Researcher: A tyrosine beside a phenylalanine, on a helix of the target, marks this site on the ribosomal silencing factor RsfS from Pseudomonadota. The binder is a helical minibinder of 68 residues.

Target: MNTEQLLILVEKVLDEKKAKDIKILDVRHLSSITDFMIVASGNTDRQVNALTQHVIQQAKIHGHQPLGEEGSQVGEWALVDLGDIIVHVMQPRIRDFYQLEKLWNDMDKETLFQSAAG

Starting binder: MTREEKTAAMRAAAQVFADHDRGAYEMFMHMYDLNVEEDPDPEDFDRHFAIFMRPARRYRPRLERKLQ

The two are predicted to dock like this:
């Protein structure tokens, strides 16, 4: 499964499990360790954990073993490391406080990954 | 750890990326500035310290693997 297919899979999985405000950020020019970040919200610690575990399960089903995960048990900010993609699932209050997508969007307004969403 | 020690630890964790990963460095310094400049009550500070260190623990092994 190539990176574009993995992006589509993860976005679909998050959407099916009712994640909110799913954003895909191309970070290839900003980061040396990954190519894309996906940011999404879950309203509760249980939803954040469930979203994270479902992403992990579906990646494994498609032959893409995750490299690691952090924070899913606490459920405020969880991440799944899929190699070329790092998935961030946050409760809205944590996402609003840190505004990481705004940070990365401001660093590169020319990233056109909105076309994949639209 | 004291607040000062946690503040230093967050900065040190961010500095690991300074010459190696601009995106990660900017992310962690952004989180650091919010935690230090917002100056929340001690219970909120400790919670945000934990939130900071979890992605730092994931990102650091990725950097070390890349530098091998």
């Amino acid at each position: 499964m190539n990176t574009e297919q993995l992006l589509i899979l993860v976005e679909k999985v998050l959407d099916e499990k009712k994640a909110k405000d799913i954003k895909i950020l191309d970070v290839r020019h900003l980061s040396s360790i990954t190519d894309f970040m996906i940011v999404a919200s879950g309203n509760t610690d249980r939803q954040v954990n469930a979203l994270t575990q479902h992403v992990i399960q579906q990646a494994k089903i498609h032959g893409h073993q995750p490299l690691g995960e952090e924070g899913s048990q606490v459920g405020e900010w969880a991440l799944v490391d899929l190699g070329d993609i790092i998935v961030h699932v946050m409760q809205p209050r944590i996402r609003d406080f840190y505004q990481l997508e705004k940070l990365w969007n401001d660093m590169d307004k020319e990233t056109l990954f909105q076309s994949a969403a639209g | 750890m004291t607040r000062e020690e946690k503040t230093a630890a967050m900065r040190a964790a961010a500095q690991v990326f300074a010459d190696h990963d601009r995106g990660a460095y900017e992310m962690f310094m952004h989180m650091y500035d919010l935690n230090v400049e917002e100056d929340p009550d001690p219970e909120d500070f400790d919670r945000h310290f934990a939130i900071f260190m979890r992605p730092a623990r994931r990102y650091r092994p990725r950097l070390e693997r890349k530098l091998q």

Modeller: Every structure and binding effect here is inferred by computation, and none is measured. Each mutant is compared with the baseline, the best design so far.

Researcher: What does A24I do, in the binder's second helix?

Modeller: It scores level with the baseline and is not kept. Alanine has no steady contact, while isoleucine reaches target I33, but that added hydrophobic contact brings no clear gain.

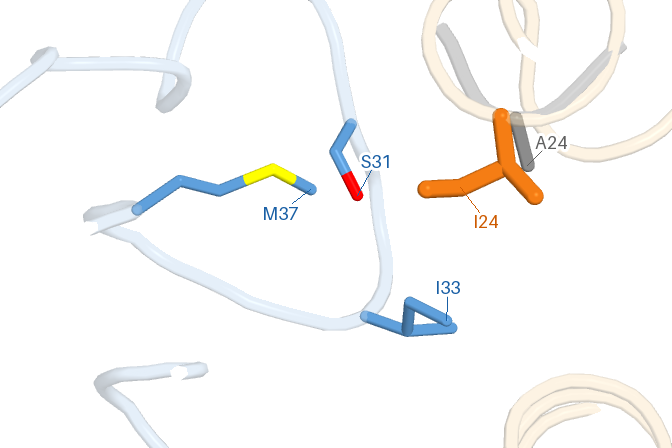
A24I, with the old side chain gray, the new one orange, and target S31, I33 and M37 blue. Only one of the repeated predictions is pictured each time, with dashes for its possible hydrogen bonds; the text counts only contacts that most of the models share.

Researcher: And Y59L+R62F, in the third helix?

Modeller: That mutant ranks worse. Binder Y59 lies against target I33, M37 and I86 and hydrogen-bonds to H88, while binder R62 forms a salt bridge with target D81 and hydrogen bonds to the backbone. Neither replacement can make those polar bonds, but the mutant cannot be placed reliably, so the cause is uncertain.

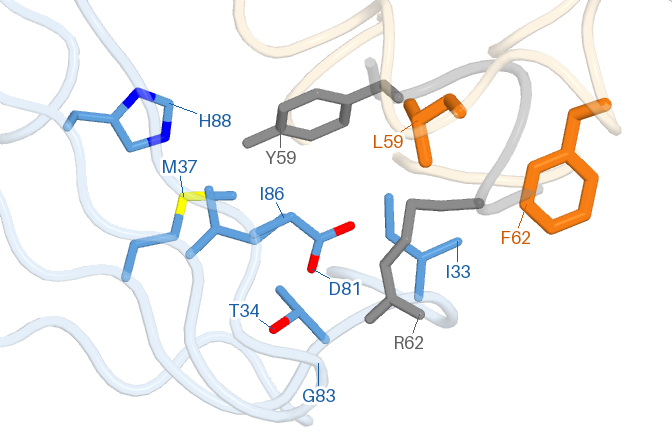
Y59L+R62F laid onto the baseline pose, near target I33, M37, D81 and H88.

Researcher: What about H30L+R62Y?

Modeller: It scores far below the baseline. Binder H30, in the second helix, touches target L103 and hydrogen-bonds to the backbone of Y98, the site's tyrosine. Leucine cannot supply that bond, and position 62 loses its charge too. With no dependable pose, neither mutation can be singled out.

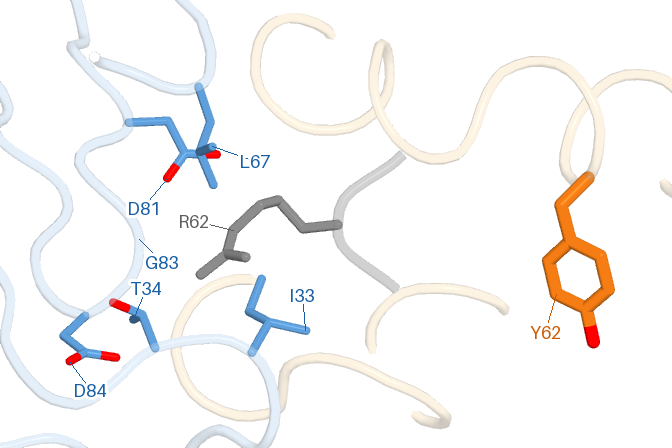
R62Y overlaid on the baseline pose, beside target I33, L67 and D81.

Researcher: How does R54K+Y59K fare?

Modeller: The calculation disfavors it, and its placement is uncertain. Binder R54 rests on target V74, and lysine preserves its charge. At 59, lysine puts a charge where a ring meets largely hydrophobic residues, which seems the likelier cost.

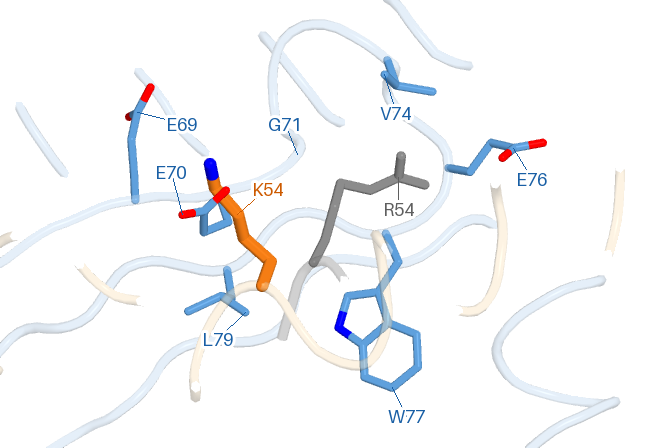
R54K laid onto the baseline pose, near target E70, V74 and E76.

Researcher: And R22V+R54Y?

Modeller: It ranks about the same, so the baseline stays. Valine only grazes target M107, where arginine sits closely. The new tyrosine meets target G68 and L79 and hydrogen-bonds to D81. However, the binder shifts and its M27 leaves target L100 and W104, so gains and losses may cancel.

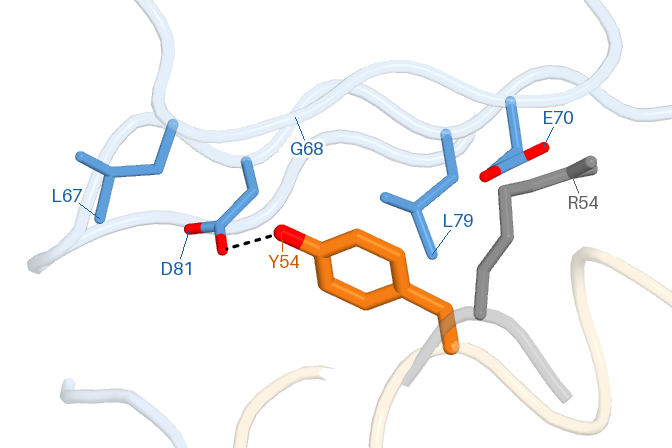
R54Y near target G68, L79 and D81, with the old binder laid onto the new pose.

Researcher: What happens with L34W+R62F?

Modeller: By the score it is far inferior. Binder L34, in the second helix, fits against target F97 and Y98. Tryptophan may be too bulky there, though no trustworthy pose shows it, and the arginine at 62 is removed at the same time.

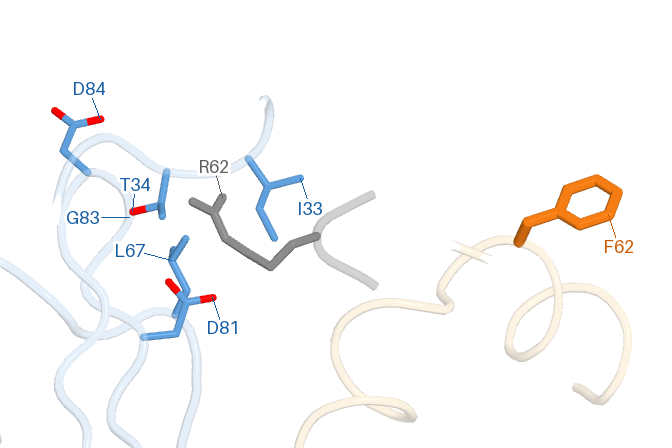
R62F overlaid on the baseline pose, by target I33, D81 and G83.

Researcher: And R62F+R65A?

Modeller: This pair ties with the baseline and is not kept. Binder R65 only brushes target L67, and neither new residue holds a steady contact. The pose shifts, bringing binder H48 onto target W77 and binder I51 onto target E70. Since R62F is tolerated here, its earlier partners, Y59L and L34W, become more suspect.

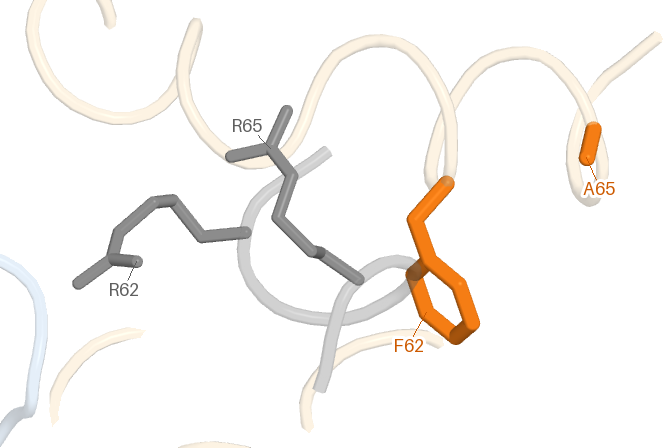
R62F+R65A, with the old binder laid onto the new pose and no target residue close enough to draw.

Researcher: How about D21M+R54K?

Modeller: It scores below the baseline and yields no reliable pose. Binder D21, in the loop before the second helix, hydrogen-bonds to target S31 and S32 and the backbone of S32 and I33. Methionine cannot reproduce that network, which plausibly matters more than the conservative change at 54.

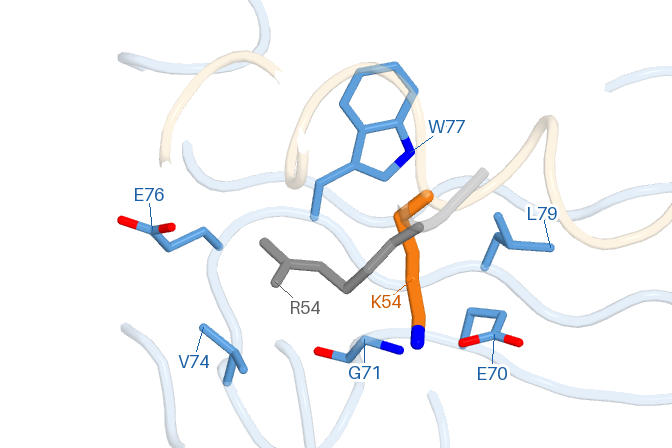
R54K on the baseline pose, beside target V74, E76 and W77.

Researcher: What does D39L+P55V give?

Modeller: It ranks far better and becomes the baseline. In a binder loop, D39 has no steady contact, whereas leucine reaches target F97. In the third helix, valine keeps proline's contact with target L79 and adds W77. Both extend hydrophobic packing, and removing proline may also steady the helix, but their shares cannot be separated.

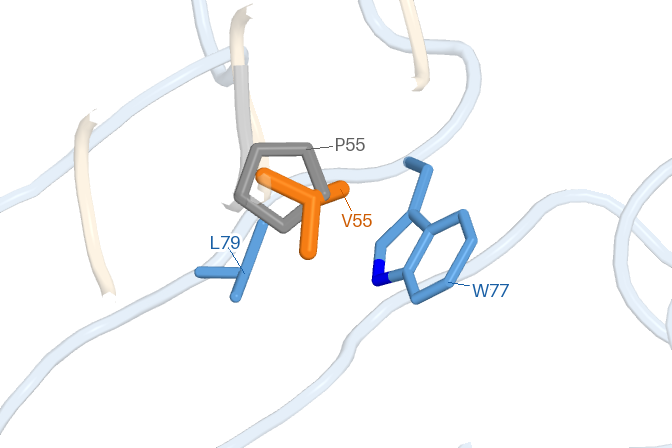
P55V with target W77 and L79.

Researcher: From there, what about R54P+R62A?

Modeller: The calculation has no clear preference, so the baseline stands. Proline settles on target E70, which arginine only skims. Alanine at 62 gives up the salt bridge to target D81 and the backbone bonds, again suggesting that they are dispensable.

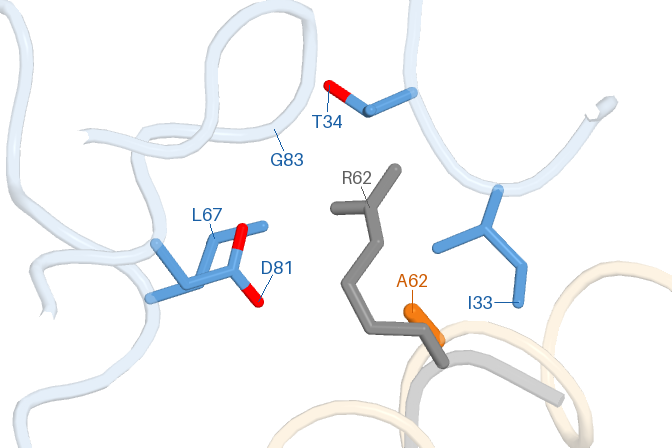
R62A near target I33, D81 and G83.

Researcher: And M27F, in the second helix?

Modeller: Its rank is essentially unchanged, and methionine stays. Phenylalanine keeps the contacts with target L100 and W104 and adds W77 and L103. This hydrophobic patch appears to accept either side chain.

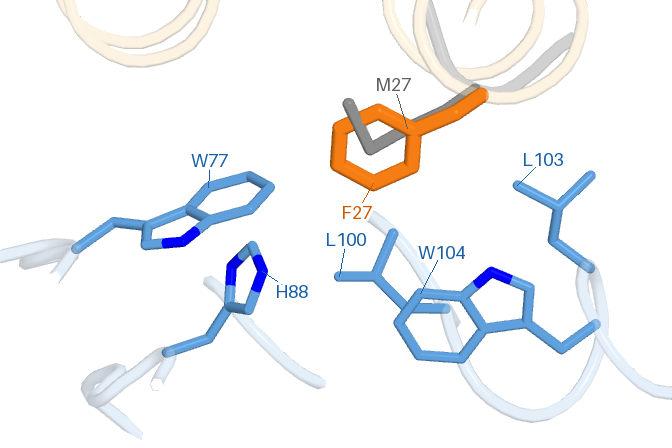
M27F among target W77, L100, L103 and W104.

Researcher: What does D21L do?

Modeller: The calculation strongly disfavors it. Leucine resembles aspartate in shape but cannot hydrogen-bond through its side chain to target S31 or the S32 backbone. The mutant's placement is unresolved, but this single mutation ties the loss to position 21, probably through those bonds.

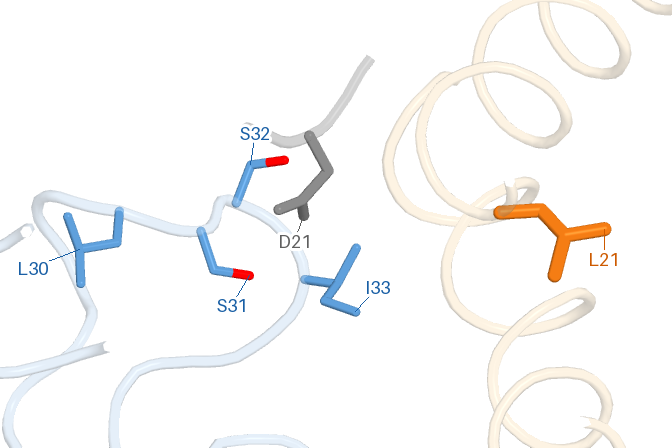
D21L laid onto the baseline pose, beside target S31, S32 and I33.

Researcher: And R58L, in the third helix?

Modeller: It scores far above the baseline and is carried forward. Arginine lies across target G68, E70, L79 and D81, forming a salt bridge with D81. Leucine loses the bridge, keeps those neighbors and adds E69. Despite its acidic residues, this strand surface seems to suit a compact nonpolar side chain, perhaps because it is cheaper to bury than a flexible, charged one.

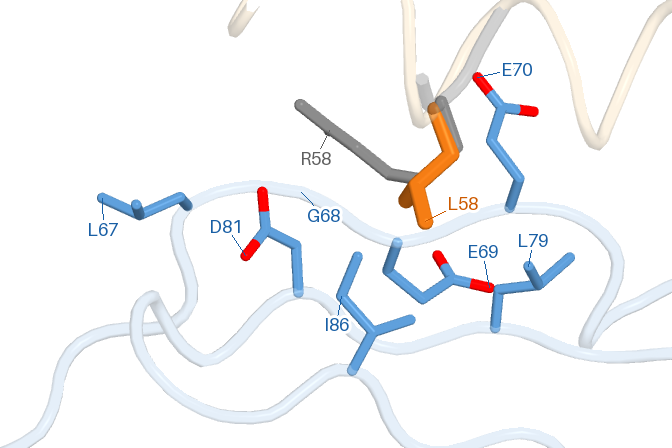
R58L against target G68, E69, E70, L79 and D81.

Researcher: How does A24I+R62A compare?

Modeller: It is superior by the score and becomes the baseline. Position 24 goes from grazing target I33 to resting on S31, while 62 gives up its polar bonds. Elsewhere, binder R54 gains a salt bridge to target E76, and binder Y59 gains contact with target L79 and a hydrogen bond to H88. The interface may settle better overall. Both mutations appear in earlier mutants that score level, so neither takes the credit alone.

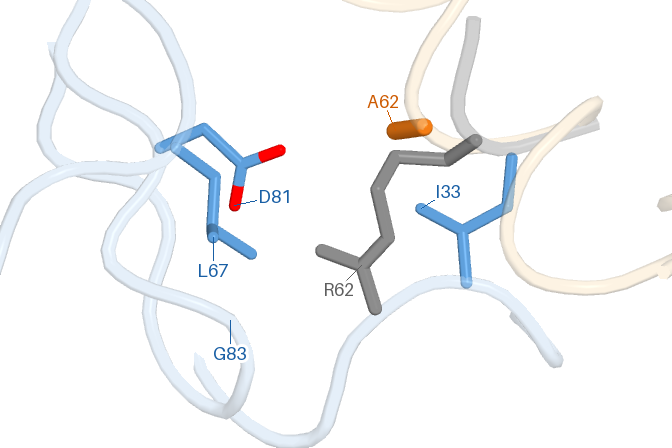
R62A beside target I33, L67, D81 and G83.

Researcher: What about R47Y, in the third helix?

Modeller: It scores on a par with the baseline and is not adopted. Arginine forms a salt bridge with target E76 but sits near the like-charged R93. Tyrosine hydrogen-bonds to both and touches target I94, yet packing is lost elsewhere, including binder N35 against target Y98. The trade looks even.

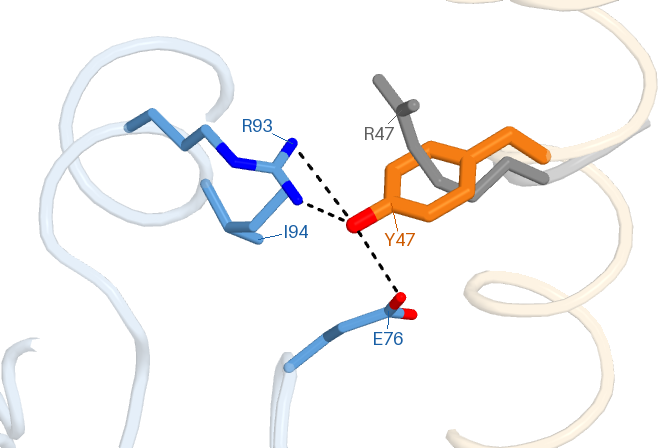
R47Y with target E76, R93 and I94.

Researcher: And R22F+Y59H?

Modeller: It ranks neither better nor worse, and is not kept. Phenylalanine retains the contact with target M107. Histidine touches target I33, giving up tyrosine's contacts with M37, L79, I86 and H88. Tyrosine is thus replaceable in this setting, possibly because histidine still offers a polar ring.

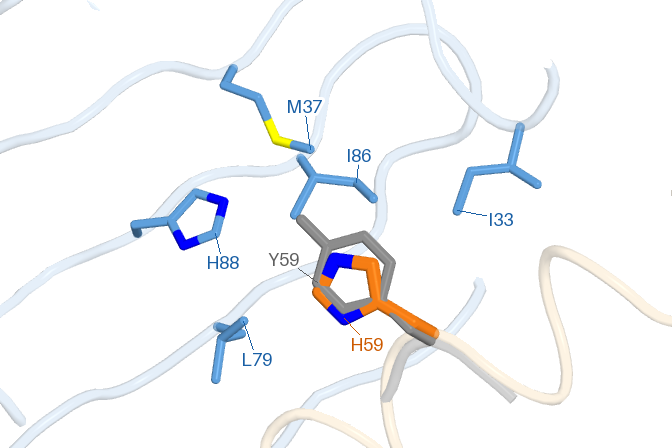
Y59H near target I33, M37, L79, I86 and H88.

Researcher: Which design is best overall?

Modeller: The one carrying A24I+D39L+P55V+R58L+R62A. It ranks far better than the start, and its interface is predicted with confidence.

Final binder: MTREEKTAAMRAAAQVFADHDRGIYEMFMHMYDLNVEELPDPEDFDRHFAIFMRVARLYRPALERKLQ

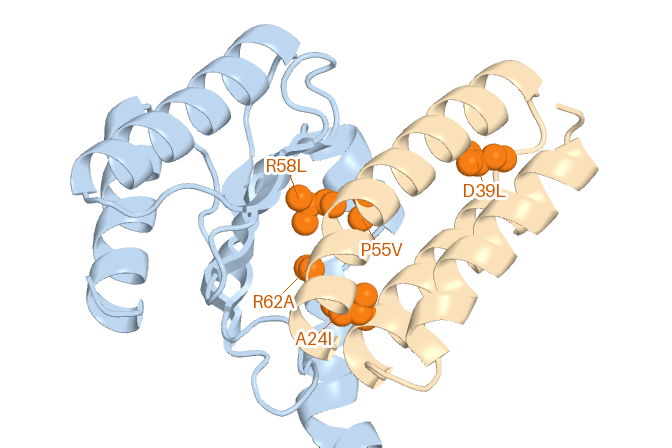
The whole final complex, with the target pale blue, the binder pale orange, and side chains that differ from the start as orange spheres.

Researcher: What does this target want from a binder?

Modeller: The predictions favor compact hydrophobic side chains on the target's strands: most clearly leucine at binder 58, over target G68 and L79. They also favor valine at 55, against target W77 and L79, in combination with leucine at 39, on target F97. The target's S31 to I33 loop appears to need a hydrogen-bonding partner, supplied by binder D21.

Around target Y98, the best design retains binder H30 and L34, along with the unvaried M31, N35 and H48. Binder 27 accepts methionine or phenylalanine, and 59 accepts tyrosine or, in one pairing, histidine. Isoleucine at 24 with alanine at 62 is favored as a pair, and salt bridges from 58 or 62 to target D81 need not be preserved.

The predictions argue against a nonpolar residue at binder 21. More tentatively, since the evidence comes from paired mutations, they disfavor leucine at 30, tryptophan at 34, and leucine or lysine at 59.